Substitutions in a minibinder against a DinB family protein

Target, a DinB family protein from Bacillales: MKAIEQFVHINDLRDRFFPQYETITQEQLEWKTDGYANNIAFLLRHTAQAEDWFLHAVILEKQDFTPKRKKELTNTEEIMDYLKETRENTINFLEQNEMSILKETRTMPDGFRGKNVENPTVEWIVKRMFDHEVYHLAQVNILLRLQGIDPPSM

Starting binder, 72 residues: SERRERDRKIAAAAREVIAEFIKAGAPLDEDEIFDHVWDDLWDTGLGSPQVRERVKVVVAAVIREIARRRAR

This is the structural model for those sequences.
């Protein structure tokens, strides 16, 4: 039984939200509201970079892995393509491995120990990726609403 | 030293991010500021896993310094 079978709904929110996100203009992408330092560009870029890093650096143990850099991720097309690319890599990993991979543990790098379990399972890391995305997509949806753009409902 | 030069570069990045938070009227949340600093440092080679904890320490110190000055 493949590990992907534990995560059959991983694209559900994206299927609802991404059609609208593909139409975000540069002005909307960079817009900031008073009292909040993040724009949509940062939130989406950060979400993709985090997933890319968790998969390659932590799960696959590629210590020197660096996600795509901010300068490569400046517009909607680049950011959305990267979000999709990183998800495809995560899905491919889960499809190519048996359920038993999910019970294996990994060592979080020193800089993350204060925010996460020290030796999480692969399953925990994948769930963390999804929780992190849900958190930031909710913030993106609020920023769209503040600009007068009704985001898709869940 | 290399360590001192690295800390200075981290502190400079932190000050730039904090200035943007202040301009936006956003609270100086340590975790959010760290995320922005980390994003900026990946291009410089200072954003490697081996230095991540040091980045957290330096960012926290700069935030405390600036917060003290603003409380006067």
């Amino acid at each position: 039984m493949k590990a992907i079978e534990q995560f059959v709904h991983i694209n559900d929110l994206r299927d609802r939200f991404f059609p609208q996100y593909e139409t975000i203009t540069q002005e909307q992408l960079e817009w900031k509201t008073d009292g909040y330092a993040n724009n949509i560009a940062f939130l989406l870029r950060h979400t993709a970079q985090a997933e890319d890093w968790f998969l390659h650096a932590v799960i696959l143990e590629k210590q020197d892995f660096t996600p795509k850099r901010k300068k490569e991720l400046t517009n909607t097309e680049e950011i959305m393509d990267y979000l999709k690319e990183t998800r495809e890599n995560t899905i491919n990993f889960l499809e190519q491995n048996e359920m038993s991979i999910l019970k294996e543990t990994r060592t979080m790098p020193d800089g993350f120990r204060g925010k996460n379990v020290e030796n999480p399972t692969v399953e925990w890391i994948v769930k963390r990726m999804f929780d992190h995305e849900v958190y930031h997509l909710a913030q993106v949806n609020i920023l769209l609403r503040l600009q007068g753009i009704d985001p898709p409902s869940m | 030293s290399e360590r001192r030069e690295r800390d200075r570069k981290i502190a400079a990045a932190a000050r730039e991010v904090i200035a943007e938070f202040i301009k936006a009227g956003a609270p100086l949340d340590e975790d959010e500021i760290f995320d922005h600093v980390w994003d900026d440092l990946w291009d410089t080679g200072l954003g490697s896993p081996q230095v991540r904890e040091r980045v957290k320490v330096v960012v926290a110190a700069v935030i405390r310094e600036i917060a003290r000055r603003r409380a006067r």

At the start, the binder's first helix and the following loop rest against target loop residues G35, Y36 and A37. Its second helix meets target helix residues F42, R45, H46 and Q49, along with the target's loop residues N38, T66, P67 and K70. All structures here are modeled, and the effects on binding are estimates that no experiment has tested. Each variant is made from, and compared with, the best design so far, called the working design.

1. Binder A26 lies against target Y36, while binder H36 hydrogen-bonds to target N38 and touches target F42. If A26Y and H36I are introduced together, what happens to binding? Result: Predicted binding decreases sharply, and both are discarded. The variant cannot be placed reliably on the target, so its contacts are unknown. Crowding by tyrosine or loss of the histidine's hydrogen bond could be responsible.

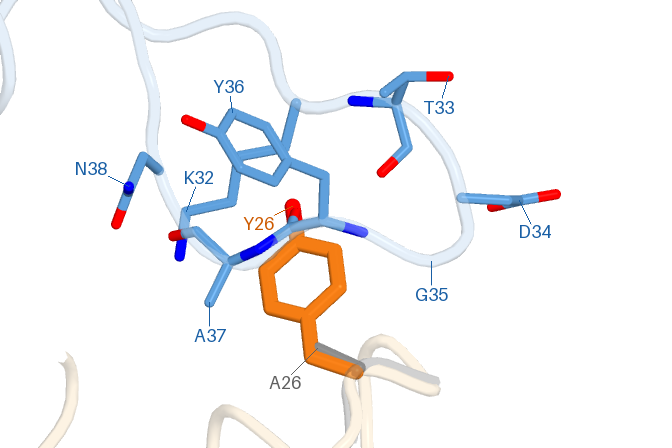
A26Y is laid onto the earlier design's pose near target G35, Y36 and A37, with the old side chain gray, the new one orange and target residues blue. Here and below, any dashes link polar atoms that lie close in one sampled model; the description keeps to bonds found in a majority of the models.

2. Binder R52, in the third helix, has no stable contact with the target. Does R52M weaken the interaction? Result: No, the interaction is predicted to tighten, and R52M enters the working design. Methionine nestles against target W53, P109, G111 and F112, and binder E53 gains a backbone hydrogen bond with target D110. This largely nonpolar patch probably suits a flexible hydrophobic side chain better than a charged one.

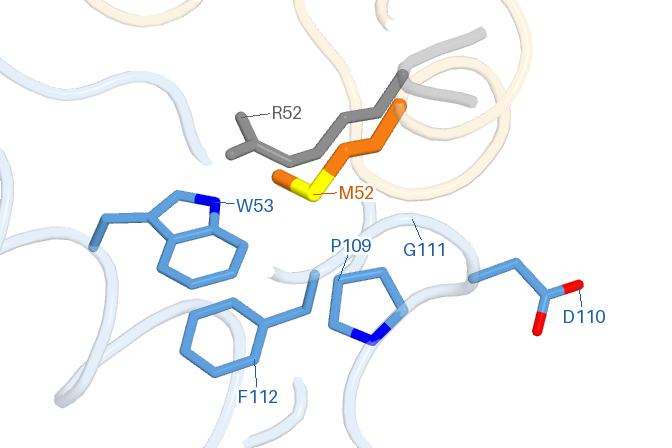
R52M is shown with target W53, P109, G111 and F112.

3. Binder W42, in the second helix, touches target Q49, W53, T66 and P67 and has a backbone hydrogen bond to target R69. Should W42I be expected to boost binding? Result: Yes, a boost is predicted, and W42I is kept. Isoleucine contacts target Q49, T66, P67 and R69, while binder W38 now reaches target H46, Q49 and A50. The smaller side chain may let the helix settle better, although contacts with target G111 are lost.

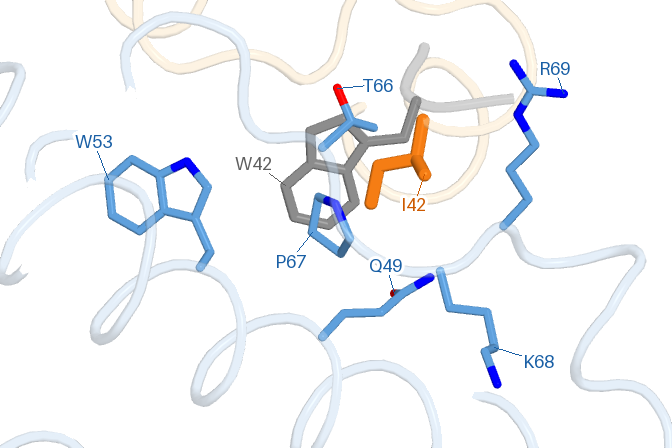
W42I is shown with target Q49, W53, T66, P67 and R69.

4. Binder F21, in the first helix, rests on target A37. For the F21V variant, what is the direction of any change in binding? Result: Downward, as predicted binding deteriorates, so F21 stays. Valine only grazes target A37, and binder D31 and D35 lose contact with target R113. Valine is probably too short to fill the ring's place.

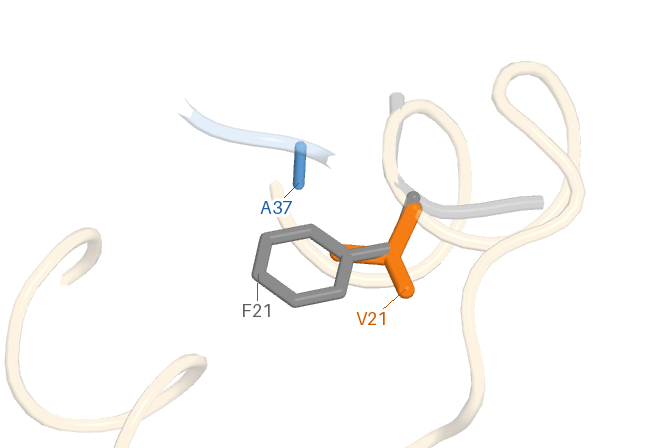
F21V is shown with target A37.

5. Binder A26 sits against target Y36 and A37, and binder I42 against target Q49, T66, P67 and R69. Do A26I and I42M together leave affinity intact? Result: No, predicted affinity drops steeply, and neither is kept. Binder I26 adds contact with target G35, but the backbone hydrogen bond between that glycine and binder A24 disappears. Binder M42 lacks the contact with target T66. Either substitution could contribute to the drop.

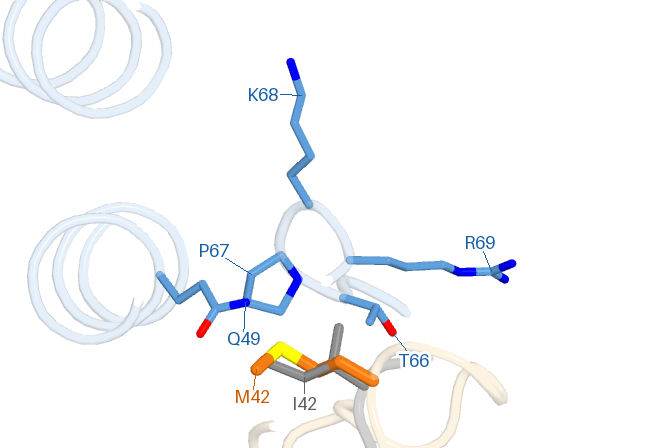
I42M is shown with target Q49, T66, P67 and R69.

6. Binder D43, in the second helix, hydrogen-bonds to the backbone of target K70, and binder Q50, in the third, brushes target Q63. What happens to binding with D43K and Q50N? Result: Modeled binding decreases greatly, and the working design stands. Binder K43 only skims target R69, and binder N50 has no lasting contact. Placing a positive charge beside target R69, K70 and K71 is a plausible cause, though the pair does not isolate it.

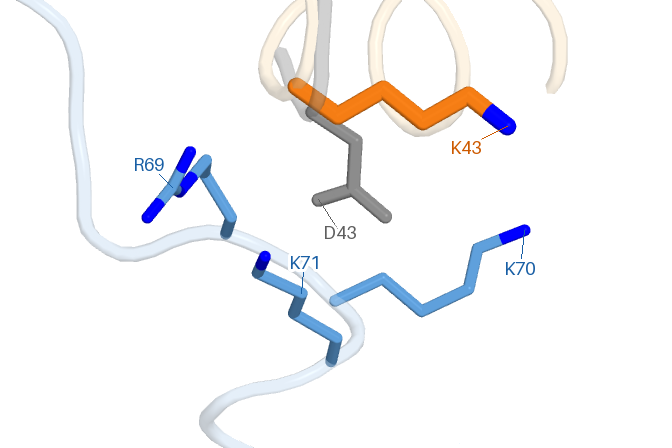
D43K is shown with target R69, K70 and K71.

7. Binder I42 contacts target Q49, T66, P67 and R69. Does I42V weaken the interaction? Result: Yes, a weaker interaction is predicted, so I42 remains. Valine keeps target P67 and R69 but no longer reaches Q49 or T66, and binder W38 loses target H46 and A50. Since isoleucine also outperforms tryptophan, this position seems to favor an intermediate size.

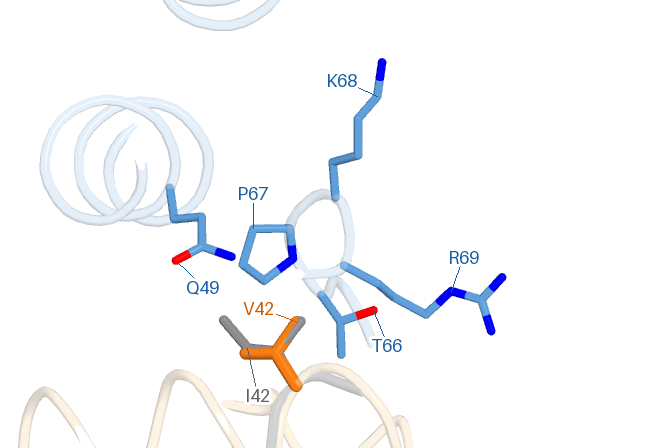
I42V is shown with target Q49, T66, P67 and R69.

8. Binder Q50 makes only glancing contact with target Q63. Should Q50L be expected to boost binding? Result: No, expect essentially no change, and Q50L is not adopted. Leucine lies more fully against target Q63, while binder W38 loses target H46 and A50. These changes may offset each other, or neither may matter much.

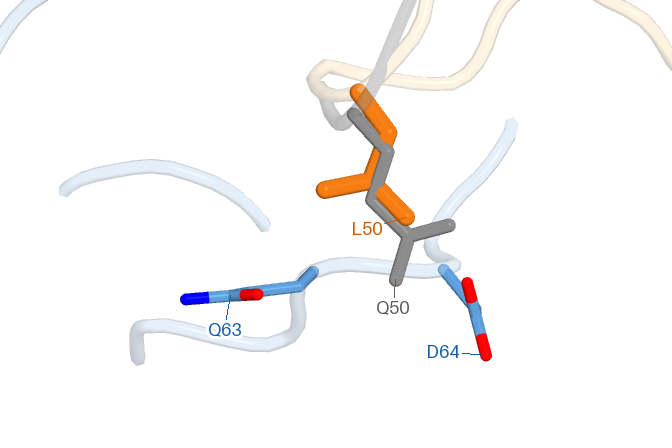
Q50L is shown with target Q63 and D64.

9. Binder A26, in the loop after the first helix, touches target Y36 and A37. In which direction, if any, does A26T move binding? Result: Downward, with poorer binding predicted, so alanine stays. Threonine retains target A37 but loses Y36. Its branched, polar side chain may fit awkwardly where the two loops meet.

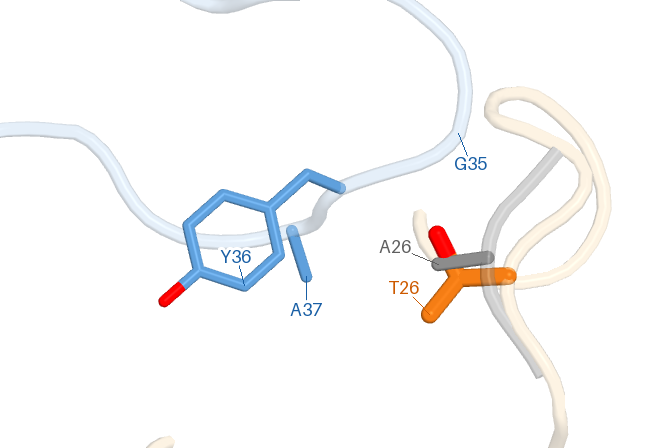
A26T is shown with target G35, Y36 and A37.

10. Binder H36, in the second helix, hydrogen-bonds to target N38 and leans on target F42. Does H36E leave affinity intact? Result: No, computed affinity falls a long way, and H36 is retained. Glutamate still touches target F42, but the hydrogen bond is gone, as is binder A26's contact with target A37. Histidine probably suits this spot by combining a ring for packing with a polar partner for target N38.

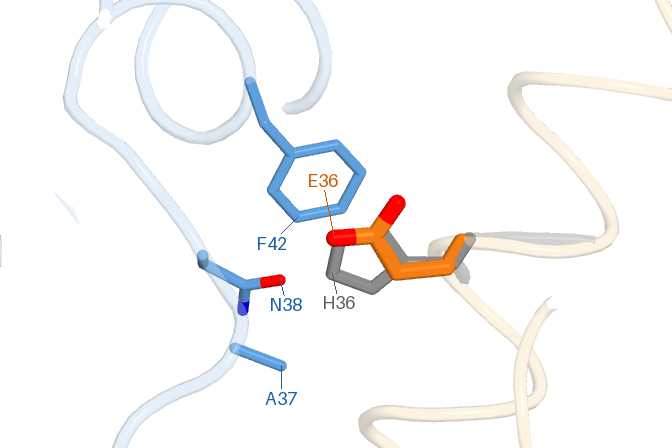
H36E is shown with target A37, N38 and F42.

11. Binder A26 is still tucked against target Y36 and A37. What happens to binding when A26I is introduced alone? Result: Predicted binding decreases sharply, and the substitution is dropped. As in variant 5, isoleucine reaches target G35 and binder A24 loses its backbone hydrogen bond there. Contacts with target R113 also go. The extra bulk likely pushes the backbones apart. A26I could thus account for the decline in variant 5, leaving the effect of I42M unknown.

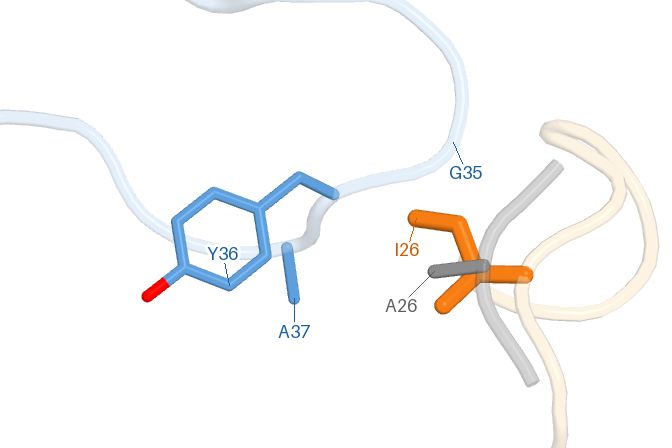
A26I is shown with target G35, Y36 and A37.

12. Binder D35, in the second helix, touches target H46 and forms a salt bridge with target R113. Does D35L weaken the interaction? Result: Yes, the modeled interaction weakens, so D35 stays. Leucine keeps target H46 but cannot form the bridge. Binder D31 also loses target R113, and binder W38 loses target H46 and A50. A nonpolar side chain may be a poor neighbor for the arginine.

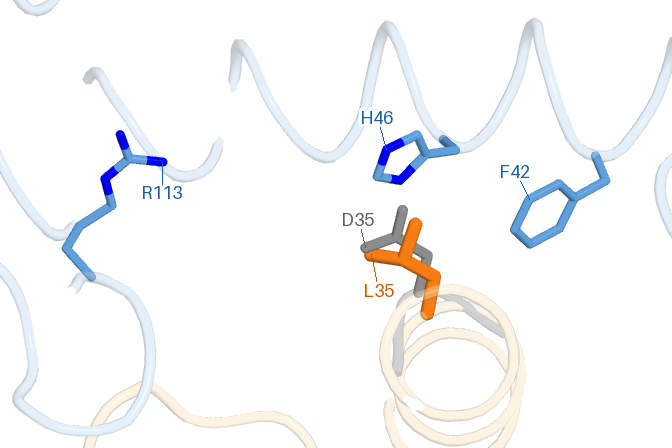
D35L is shown with target F42, H46 and R113.

13. Binder D39, in the second helix, touches target F42 and forms salt bridges with target R45 and K70. Binder loop residue G47 lightly contacts target W53, F65, T66 and P67. Should D39E with G47A be expected to boost binding? Result: Yes, a boost is predicted, and both join the working design. Glutamate keeps the bridge to target R45, still touches K70 without bridging to it, and adds a hydrogen bond to target Q49. Alanine has no consistent target contact. Glutamate's longer reach may help, or alanine may stiffen the loop, but their effects cannot be separated.

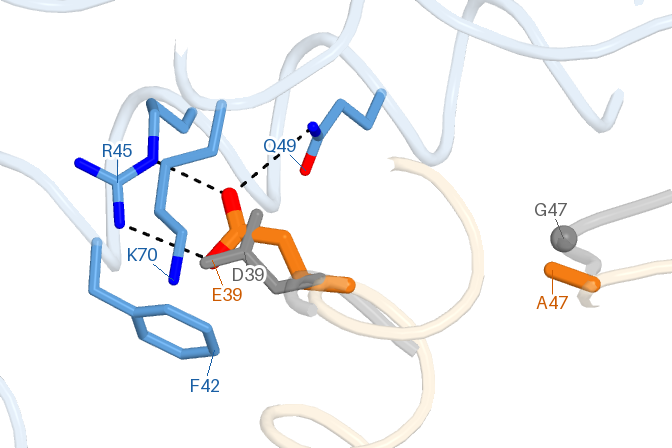
The D39E, G47A variant is shown with target F42, R45, Q49 and K70.

14. Binder D35 still contacts target H46 and pairs with target R113. For D35E, what is the direction of any change in binding? Result: No clear change is predicted, and D35 remains. Glutamate touches target H46 but loses the salt bridge. Losing that bridge therefore seems insufficient to explain D35L, and a negative or polar side chain may be what matters.

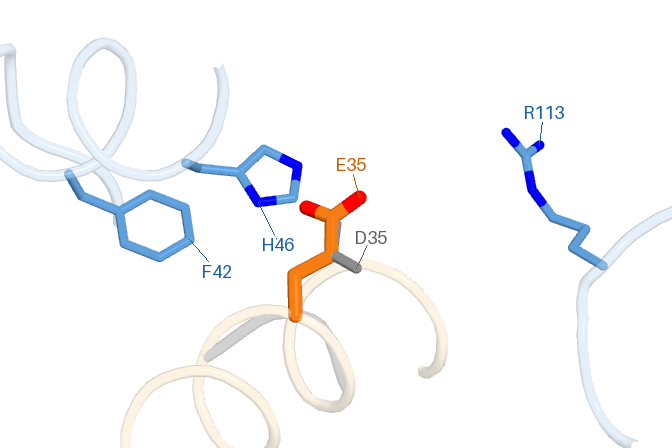
D35E is shown with target F42, H46 and R113.

15. Binder H36 hydrogen-bonds to target N38, while binder E39 bridges to target R45 and hydrogen-bonds to target Q49. Do H36D and E39W leave affinity intact? Result: No, predicted affinity drops heavily, and neither is carried forward. Aspartate loses the bond to target N38. Tryptophan hydrogen-bonds to target H46 and touches target Q49, A50 and W53, but gives up the salt bridge. The lost polar pairings probably outweigh the new contacts, though each substitution's share is unknown.

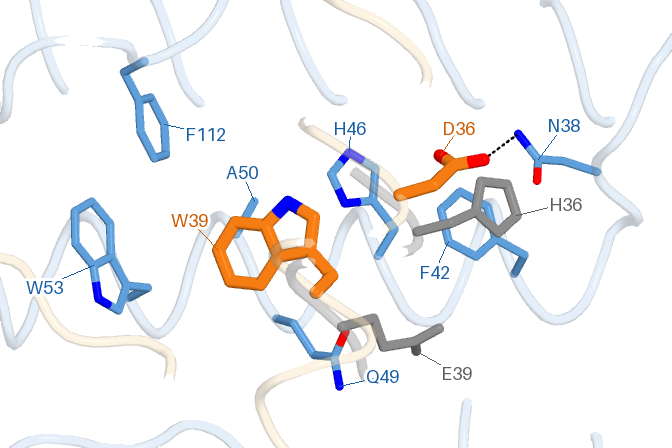
E39W and H36D are shown with target N38, F42, H46, Q49 and W53.

16. Binder loop residue S48 has no persistent target contact, and binder Q50 hydrogen-bonds to target Q63. What happens to binding with S48K and Q50H? Result: Predicted binding increases, and both are kept. Lysine lies along target D64 and T66, while histidine only brushes target Q63. Binder P49 now touches that glutamine, and binder D43 gains a hydrogen bond to the backbone of target K71. Lysine's length and its charge near an aspartate may help, but neither substitution is tried alone.

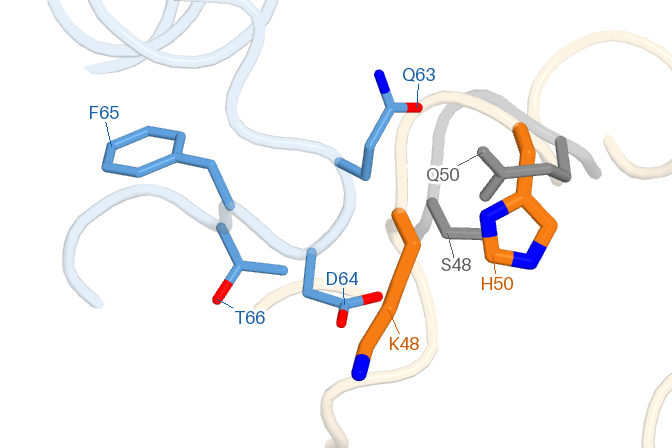
S48K and Q50H are shown with target Q63, D64, F65 and T66.

17. Binder E53, in the third helix, shares a backbone hydrogen bond with target D110 and also hydrogen-bonds to the backbone of target G111. Does E53S weaken the interaction? Result: No, the predicted interaction is essentially unaffected, and E53 stays. Serine loses target G111 but preserves the bond with target D110, suggesting that the glutamate side chain adds little.

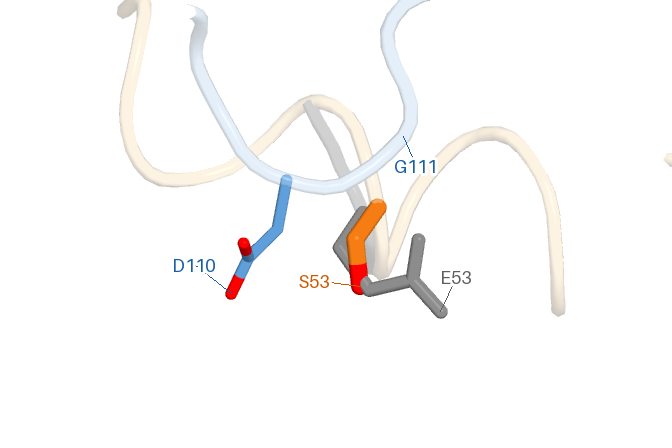
E53S is shown with target D110 and G111.

The best design overall is variant 16, which carries D39E, W42I, G47A, S48K, Q50H and R52M. It is predicted to bind far better than the starting binder, and its interface is modeled with confidence.

Final sequence: SERRERDRKIAAAAREVIAEFIKAGAPLDEDEIFDHVWEDLIDTGLAKPHVMERVKVVVAAVIREIARRRAR

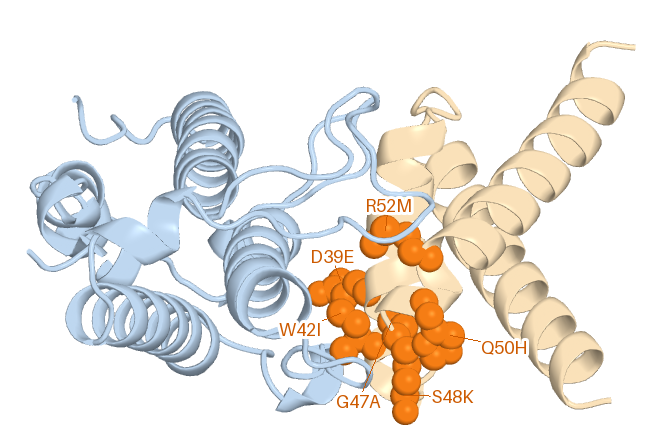
The final complex is shown with the target pale blue, the binder pale orange and the side chains that differ from the start as orange spheres.

Against the target loop from G35 to N38, the predictions favor a close fit: a large ring at binder position 21, a small alanine at 26 beside the backbone hydrogen bond of binder A24, and histidine at 36. They also favor two hydrophobic anchors, a medium-sized isoleucine at binder position 42 against target P67 and R69, and methionine at 52 against target W53 and F112.

Facing the target's basic residues, the favored design is acidic, with aspartate or glutamate at binder position 35 near target R113, glutamate at 39 by target R45, and aspartates at 40 and 43 by target K70. Binder E39, A47, K48 and H50 are supported only as parts of pairs, while positions 50 and 53 appear tolerant. The predictions argue against bulkier or branched residues at binder position 26, valine at 21 or 42, replacing histidine at 36, leucine at 35 and, less certainly, tryptophan at 39 or lysine at 43.